The target was the bacterial polyketide synthase PksJ.

Target sequence: MDKEQLINYMKMTLAEIIGCDADDIDENTSFFKLGITSVQALKVINKMRKKLNVEINPAAIFQYKCISDLAAYFLTLI

Starting nanobody, numbered sequentially along its chain: QVQLVESGGGLVQAGDSLRLSCAASGRSISSASMGWFRQALGKEREFVAVIRGSDGSTYYTDSVKGRFTISRDNAKNTVYLQMNSLKPEDTAVYYCARILIGKSAPSSFETRVLYWGQGTQVTVSS

All structures and binding outcomes described here were computed from models of the complex, and none was measured.

## Round 1: Arg27Pro, Arg112Trp and Tyr115Glu

Combining Arg27Pro in CDR1 with Arg112Trp and Tyr115Glu in CDR3 weakened predicted binding. On the target, Arg27 had formed a salt bridge with Asp26 and rested against Asn28, Arg112 had hydrogen-bonded to the Leu34 backbone, and Tyr115 had lain against Lys33. The variant could not be placed reliably, and no single substitution could be blamed. The starting nanobody remained the working design.

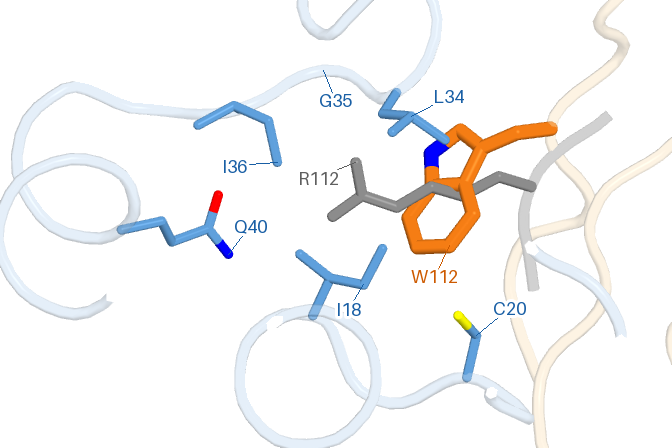
Arg112Trp is shown with the old side chain in gray, the new one in orange and target residues, including Leu34 and Gly35, in blue. These views use one predicted model apiece and draw its polar contacts as dashes; some don't hold up in repeat predictions, and the text doesn't count them.

## Round 2: Ile101Asn

Ile101Asn in CDR3 was predicted to be deleterious and was dropped. Ile101 had made backbone hydrogen bonds with the target's Asp21 and Asp24. Asparagine could in principle make the same bonds, yet no dependable pose emerged. A nonpolar side chain may have helped hold this stretch of loop in place.

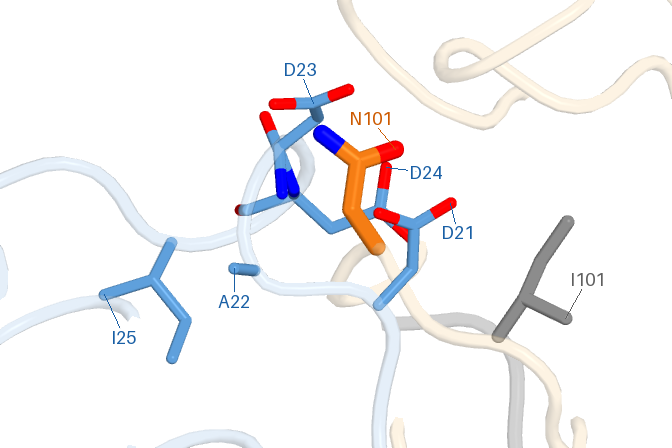
Ile101Asn is overlaid on the earlier pose, near target Asp21 and Asp24.

## Round 3: Ile101Met

With Ile101Met, predicted binding was stronger, and the variant became the working design. Methionine preserved both backbone hydrogen bonds while its neighbors shifted. The binder's Leu100 traded target Cys20 for Leu34, and its Lys103 lost contact with target Gly19. These changes did not clearly explain the gain, though a flexible, unbranched nonpolar side chain may have let the loop settle more comfortably.

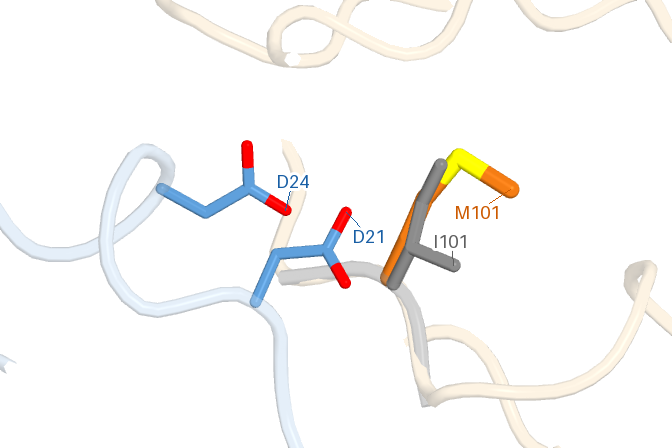
Ile101Met is shown with target Asp21 and Asp24.

## Round 4: Leu114Phe

Leu114Phe in CDR3 made predicted binding much weaker and was discarded. Leu114 had formed a backbone hydrogen bond with the target's Lys33. Phenylalanine kept the position hydrophobic while adding a rigid ring, but the modeled placement was too uncertain to reveal the cause of the loss.

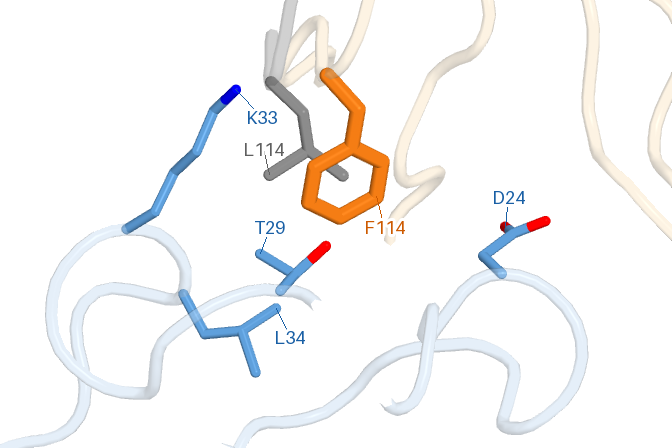
Leu114Phe is shown near target Lys33 and Leu34.

## Round 5: Tyr115Arg

Tyr115Arg was predicted to be strongly deleterious, so tyrosine stayed. Its ring had rested against the target's Lys33, whose long hydrocarbon stem makes a suitable partner for an aromatic face. Arginine gave no trustworthy pose, perhaps because it removed that ring and brought a positive charge close to the lysine.

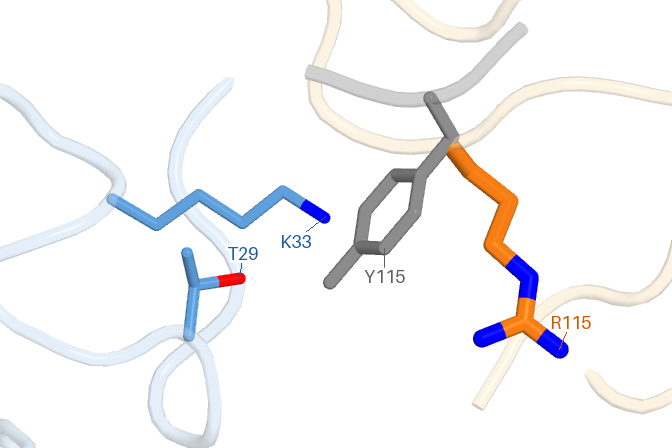
Tyr115Arg is shown beside target Thr29 and Lys33.

## Round 6: Gly102Leu

Gly102Leu in CDR3 strengthened predicted binding and was carried forward. Glycine had grazed target residues Gly19, Cys20 and Asp21, and leucine made similarly light contact with Ile18, Gly19 and Cys20.

Larger changes occurred elsewhere. The binder's Lys103 regained its backbone hydrogen bond with target Gly19, and its Arg98 bonded to the backbone of target Asp24. Binder Arg27 exchanged contacts with target Asn28 and Thr29 for a salt bridge to Glu27. Because glycine is unusually flexible, replacing it may have helped organize the loop.

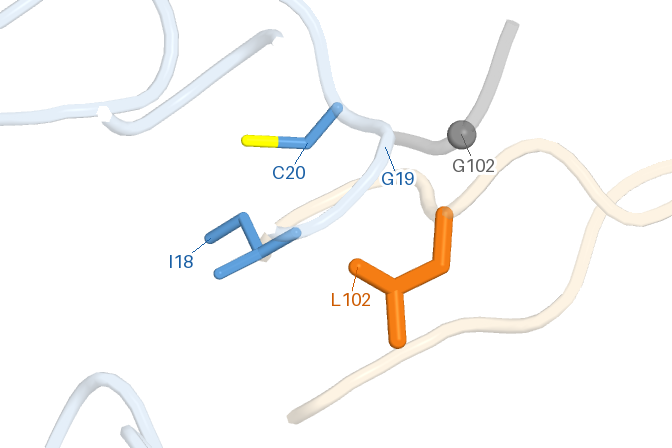
Gly102Leu is shown with target Ile18, Gly19 and Cys20.

## Round 7: Ala32Gly, Leu100Ile and Leu114Val

Ala32Gly in CDR1, together with Leu100Ile and Leu114Val in CDR3, was predicted to be beneficial. All three entered the working design.

Position 32 stayed peripheral, now brushing the target's Asp23 as well as Asp24. Ile100 kept leucine's contact with target Asp24 but leaned on Cys20 instead of Leu34, while the smaller Val114 still reached target Leu34. The binder's Leu102 now packed against target Ile18, and its Arg112 gained a hydrogen bond to the backbone of target Gly35. The reshaped side chains may have seated CDR3 better, but their individual contributions could not be separated.

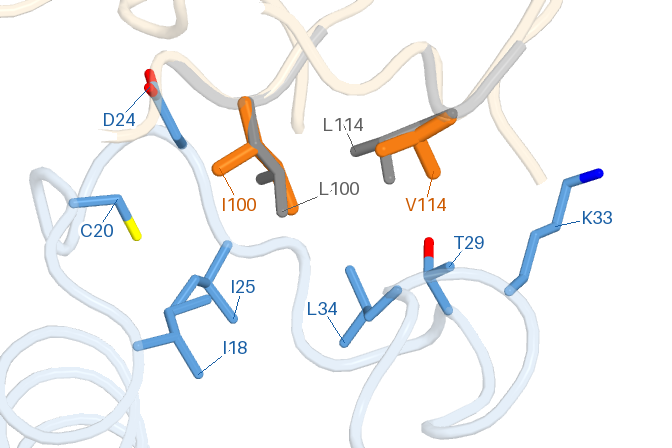
Leu100Ile and Leu114Val are shown among target residues including Cys20, Asp24 and Leu34.

## Round 8: Ser33Lys

Predicted binding was far weaker with Ser33Lys in CDR1, and it was not kept. Serine had hydrogen-bonded to the target's Asp24 through both side-chain and backbone interactions. Lysine instead lay against Asp24 and formed salt bridges with it and Asp21, while the binder's Ser54 lost its hydrogen bond to that same Asp21. Exposed salt bridges compete with water, and these apparently did not make up for the short, well-placed hydrogen bonds they displaced.

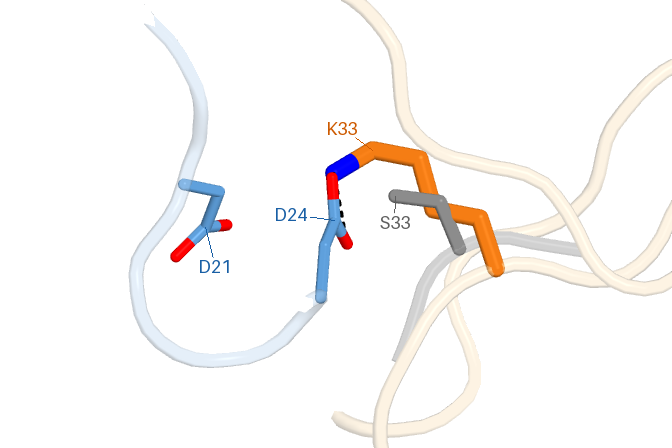
Ser33Lys is shown with target Asp21 and Asp24.

## Round 9: Ile99Thr, Ile100Leu and Met101Ile

The CDR3 substitutions Ile99Thr, Ile100Leu and Met101Ile together weakened predicted binding greatly and were set aside. Position 99 still only skimmed the target's Asp24, position 101 kept its backbone bond to that residue, and Leu100 added contact with target Leu34. However, binder Leu102 no longer packed against target Ile18, and binder Arg112 lost its bond to target Gly35. Both contacts had appeared in round 7, suggesting that they mattered, although the responsible substitution was unclear.

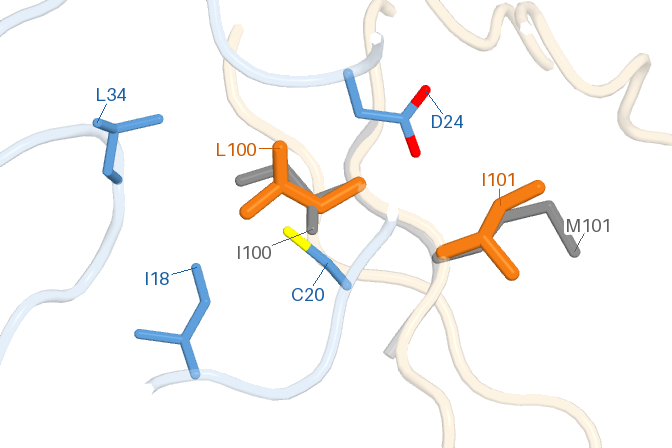
Ile100Leu and Met101Ile are shown with target Ile18, Cys20, Asp24 and Leu34.

## Round 10: Leu102Pro

Leu102Pro was predicted to be highly deleterious, and leucine was retained. Proline gave up the packing against target Ile18 and only grazed Gly19 and Cys20. The binder gained contacts from Met101 to target Asp21 and from Lys103 to target Cys20, but lost packing from Arg112 to target Gly35 and from Tyr115 to target Thr29. Proline's short ring and restricted backbone probably altered how the whole loop sat.

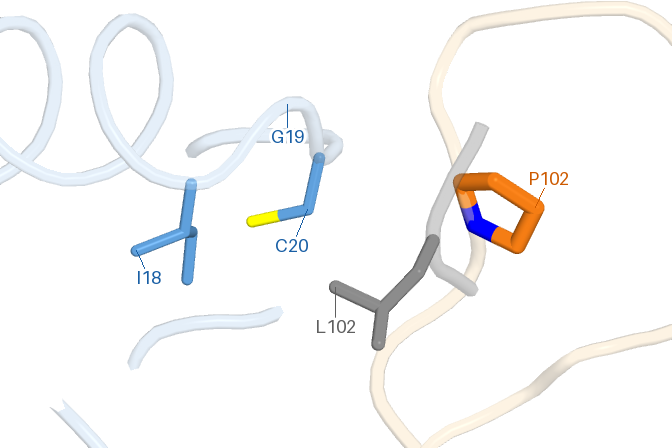
Leu102Pro is shown beside target Ile18, Gly19 and Cys20.

## Round 11: Val114Phe

Val114Phe left predicted binding about the same, so valine stayed. The ring maintained contact with target Leu34 and also reached Asp26. Binder Ile100 picked up target Leu34, while binder Tyr115 lost its hydrogen bond and packing with target Thr29, so gains and losses may have canceled. Phenylalanine had been very costly here in round 4, which suggested that its effect depended on the surrounding residues.

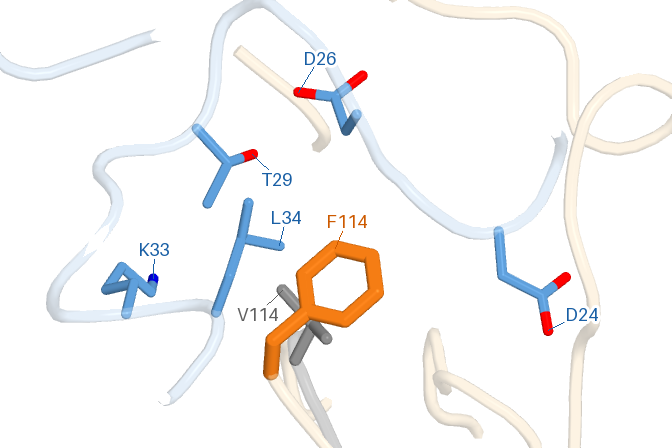
Val114Phe is shown near target Asp26, Thr29 and Leu34.

## Round 12: Ser28Thr

Ser28Thr in CDR1 was predicted to be neutral and was not adopted. Neither side chain made a lasting contact with the target, so the extra methyl group presumably had little to act on.

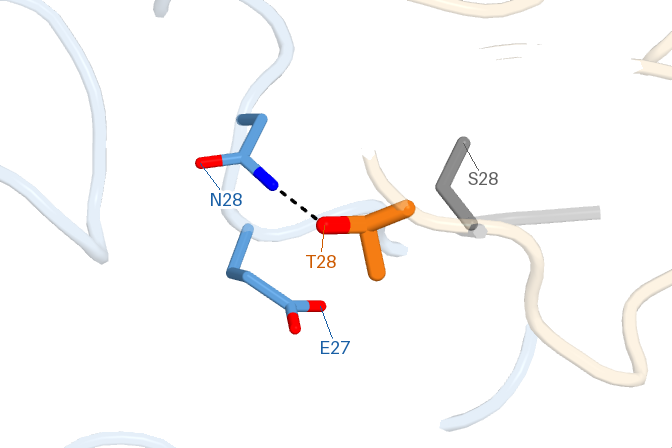
Ser28Thr is shown near target Glu27 and Asn28, with the old binder overlaid on the new pose.

## Round 13: Arg52Asn

Arg52Asn in CDR2 produced much weaker predicted binding and was rejected. Arginine had formed a salt bridge with the target's Asp21. Asparagine is shorter and uncharged, and the variant could not be docked with any certainty, consistent with that charge pair anchoring the complex.

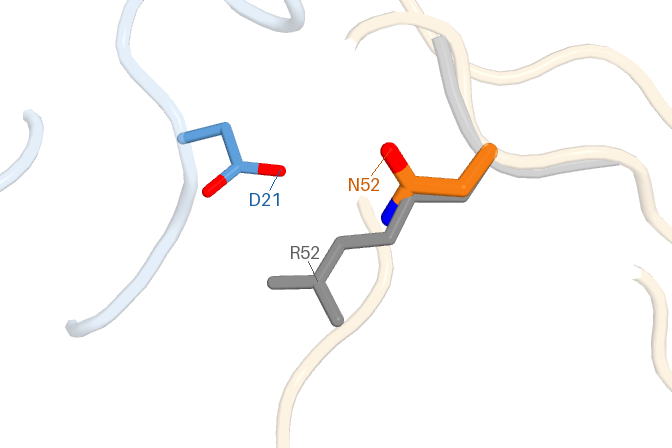
Arg52Asn is overlaid on the earlier pose beside target Asp21.

## Round 14: Tyr115Phe

Tyr115Phe made little difference to predicted binding, and the working design kept tyrosine. Removing the hydroxyl cost a hydrogen bond to target Thr29, but the ring still lay against Thr29 and Lys33, and binder Ile100 gained contact with target Leu34. Read alongside round 5, this suggested that the ring mattered more than its hydroxyl.

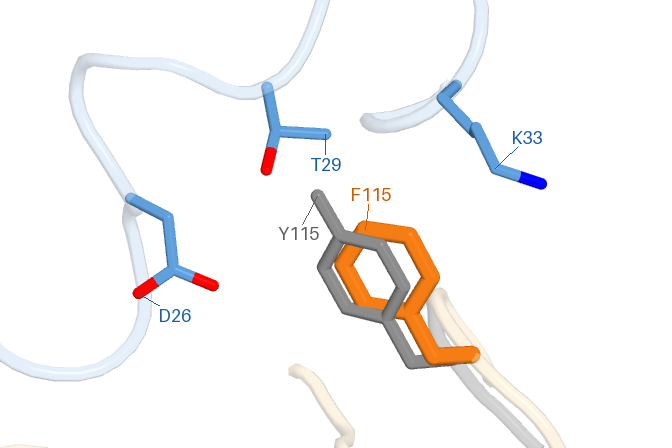
Tyr115Phe is shown with target Asp26, Thr29 and Lys33.

## Round 15: Arg98Asn, Lys103Ser and Tyr115Asn

Together, Arg98Asn, Lys103Ser and Tyr115Asn in CDR3 were predicted to be severely deleterious, and none was kept. On the target, Arg98 had paired with Asp26, Lys103 had bonded backbone to backbone with Gly19, and Tyr115 had engaged Thr29 and Lys33. No reliable complex emerged. Losing a salt bridge and an aromatic ring at once was a plausible cause, though neither loss was isolated.

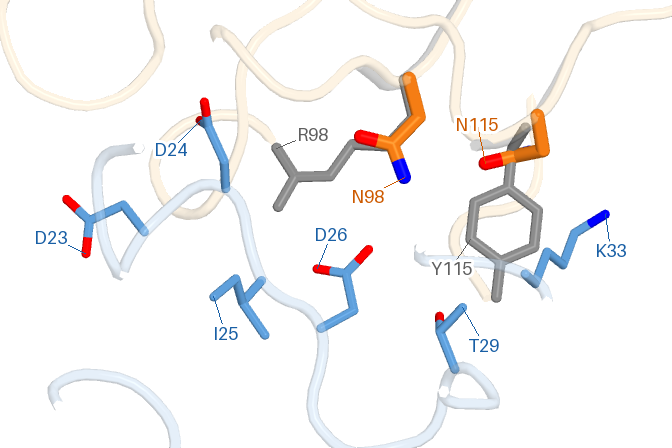
Tyr115Asn and Arg98Asn are overlaid on the earlier pose near target Asp26, Thr29 and Lys33.

## Round 16: Lys103Ile

Predicted binding was essentially unchanged by Lys103Ile, so lysine remained. The hydrogen bond to target Gly19 involved only backbone atoms and survived the substitution. The positive charge therefore seemed dispensable at this position.

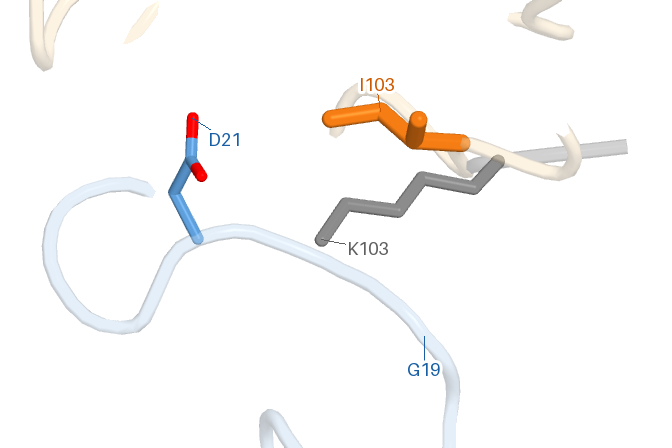
Lys103Ile is shown beside target Gly19 and Asp21.

## Round 17: Arg112Phe

Arg112Phe gave weaker predicted binding and was not carried forward. Arginine had hydrogen-bonded to the backbone of target Leu34 and Gly35 and rested against Gly35. Phenylalanine packed against both residues, but its ring could not donate those hydrogen bonds. Binder Leu102 also lost its packing with target Ile18. Nonpolar contact appeared to be a poor replacement for arginine's polar interactions.

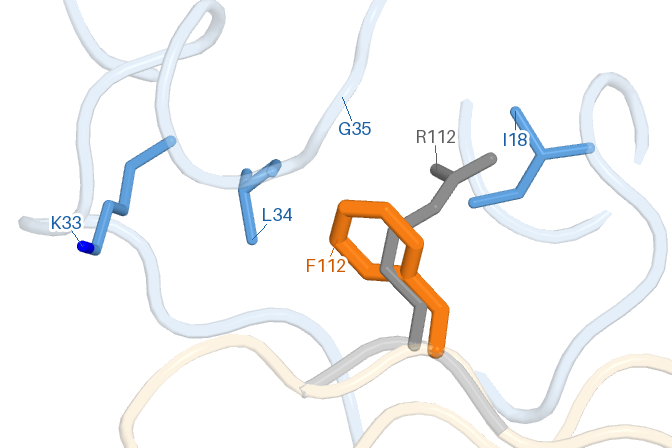
Arg112Phe is shown with target Ile18, Leu34 and Gly35.

## Round 18: Leu102Met

Leu102Met was predicted to be deleterious and was dropped. Methionine only brushed the target's Ile18, Gly19 and Cys20, whereas leucine had packed against Ile18. The binder's Met101 regained a backbone hydrogen bond with target Asp21, but this did not compensate. Leucine's branched tip probably fitted the spot better than a more flexible chain.

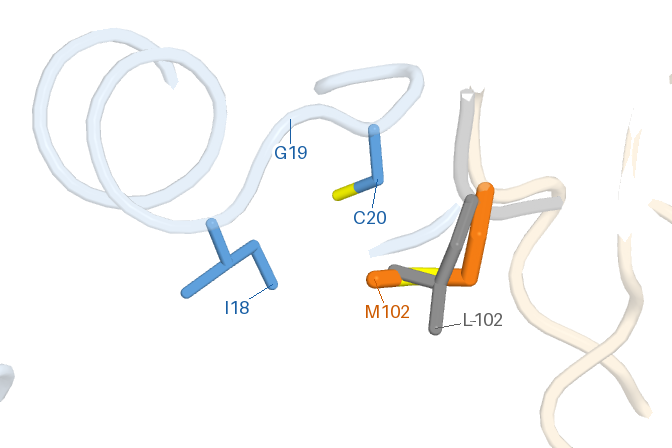
Leu102Met is shown beside target Ile18, Gly19 and Cys20.

## What the target favored

The best design overall came from round 7 and carried Ala32Gly, Leu100Ile, Ile101Met, Gly102Leu and Leu114Val. Its predicted binding was much stronger than that of the starting nanobody, and its interface was modeled with confidence.

Final sequence: QVQLVESGGGLVQAGDSLRLSCAASGRSISSGSMGWFRQALGKEREFVAVIRGSDGSTYYTDSVKGRFTISRDNAKNTVYLQMNSLKPEDTAVYYCARIIMLKSAPSSFETRVVYWGQGTQVTVSS

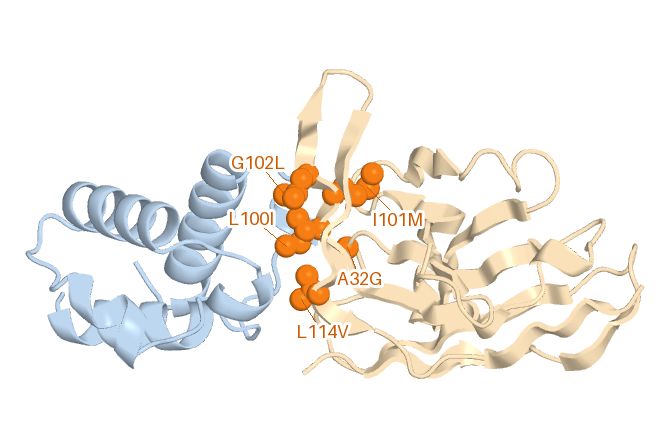
The final complex is shown with the target in pale blue, the binder in pale orange and the substituted side chains as orange spheres.

Against the target's acidic residues, the predictions favored specific polar partners from the binder: Arg52 for Asp21 and the small Ser33 for Asp24. Binder Ser54 also bonded to target Asp21, and binder Arg98 paired with target Asp26, though neither was tested alone.

In CDR3, they favored nonpolar side chains of particular shapes: Ile100 against target Cys20 and Asp24, Met101 with its backbone bonded to target Asp24, Leu102 against target Ile18, and Val114 against target Leu34. They also favored arginine at binder position 112 for the backbone of target Leu34 and Gly35, and an aromatic ring at 115 for target Thr29 and Lys33. Binder positions 28 and 103 tolerated threonine and isoleucine, respectively, while phenylalanine at 114 depended on its surroundings.

The predictions argued against lysine at binder position 33, asparagine at 52 or 101, proline or methionine at 102, phenylalanine at 112 and arginine at 115. New salt bridges or extra packing were not enough when they displaced interactions that already fitted the target.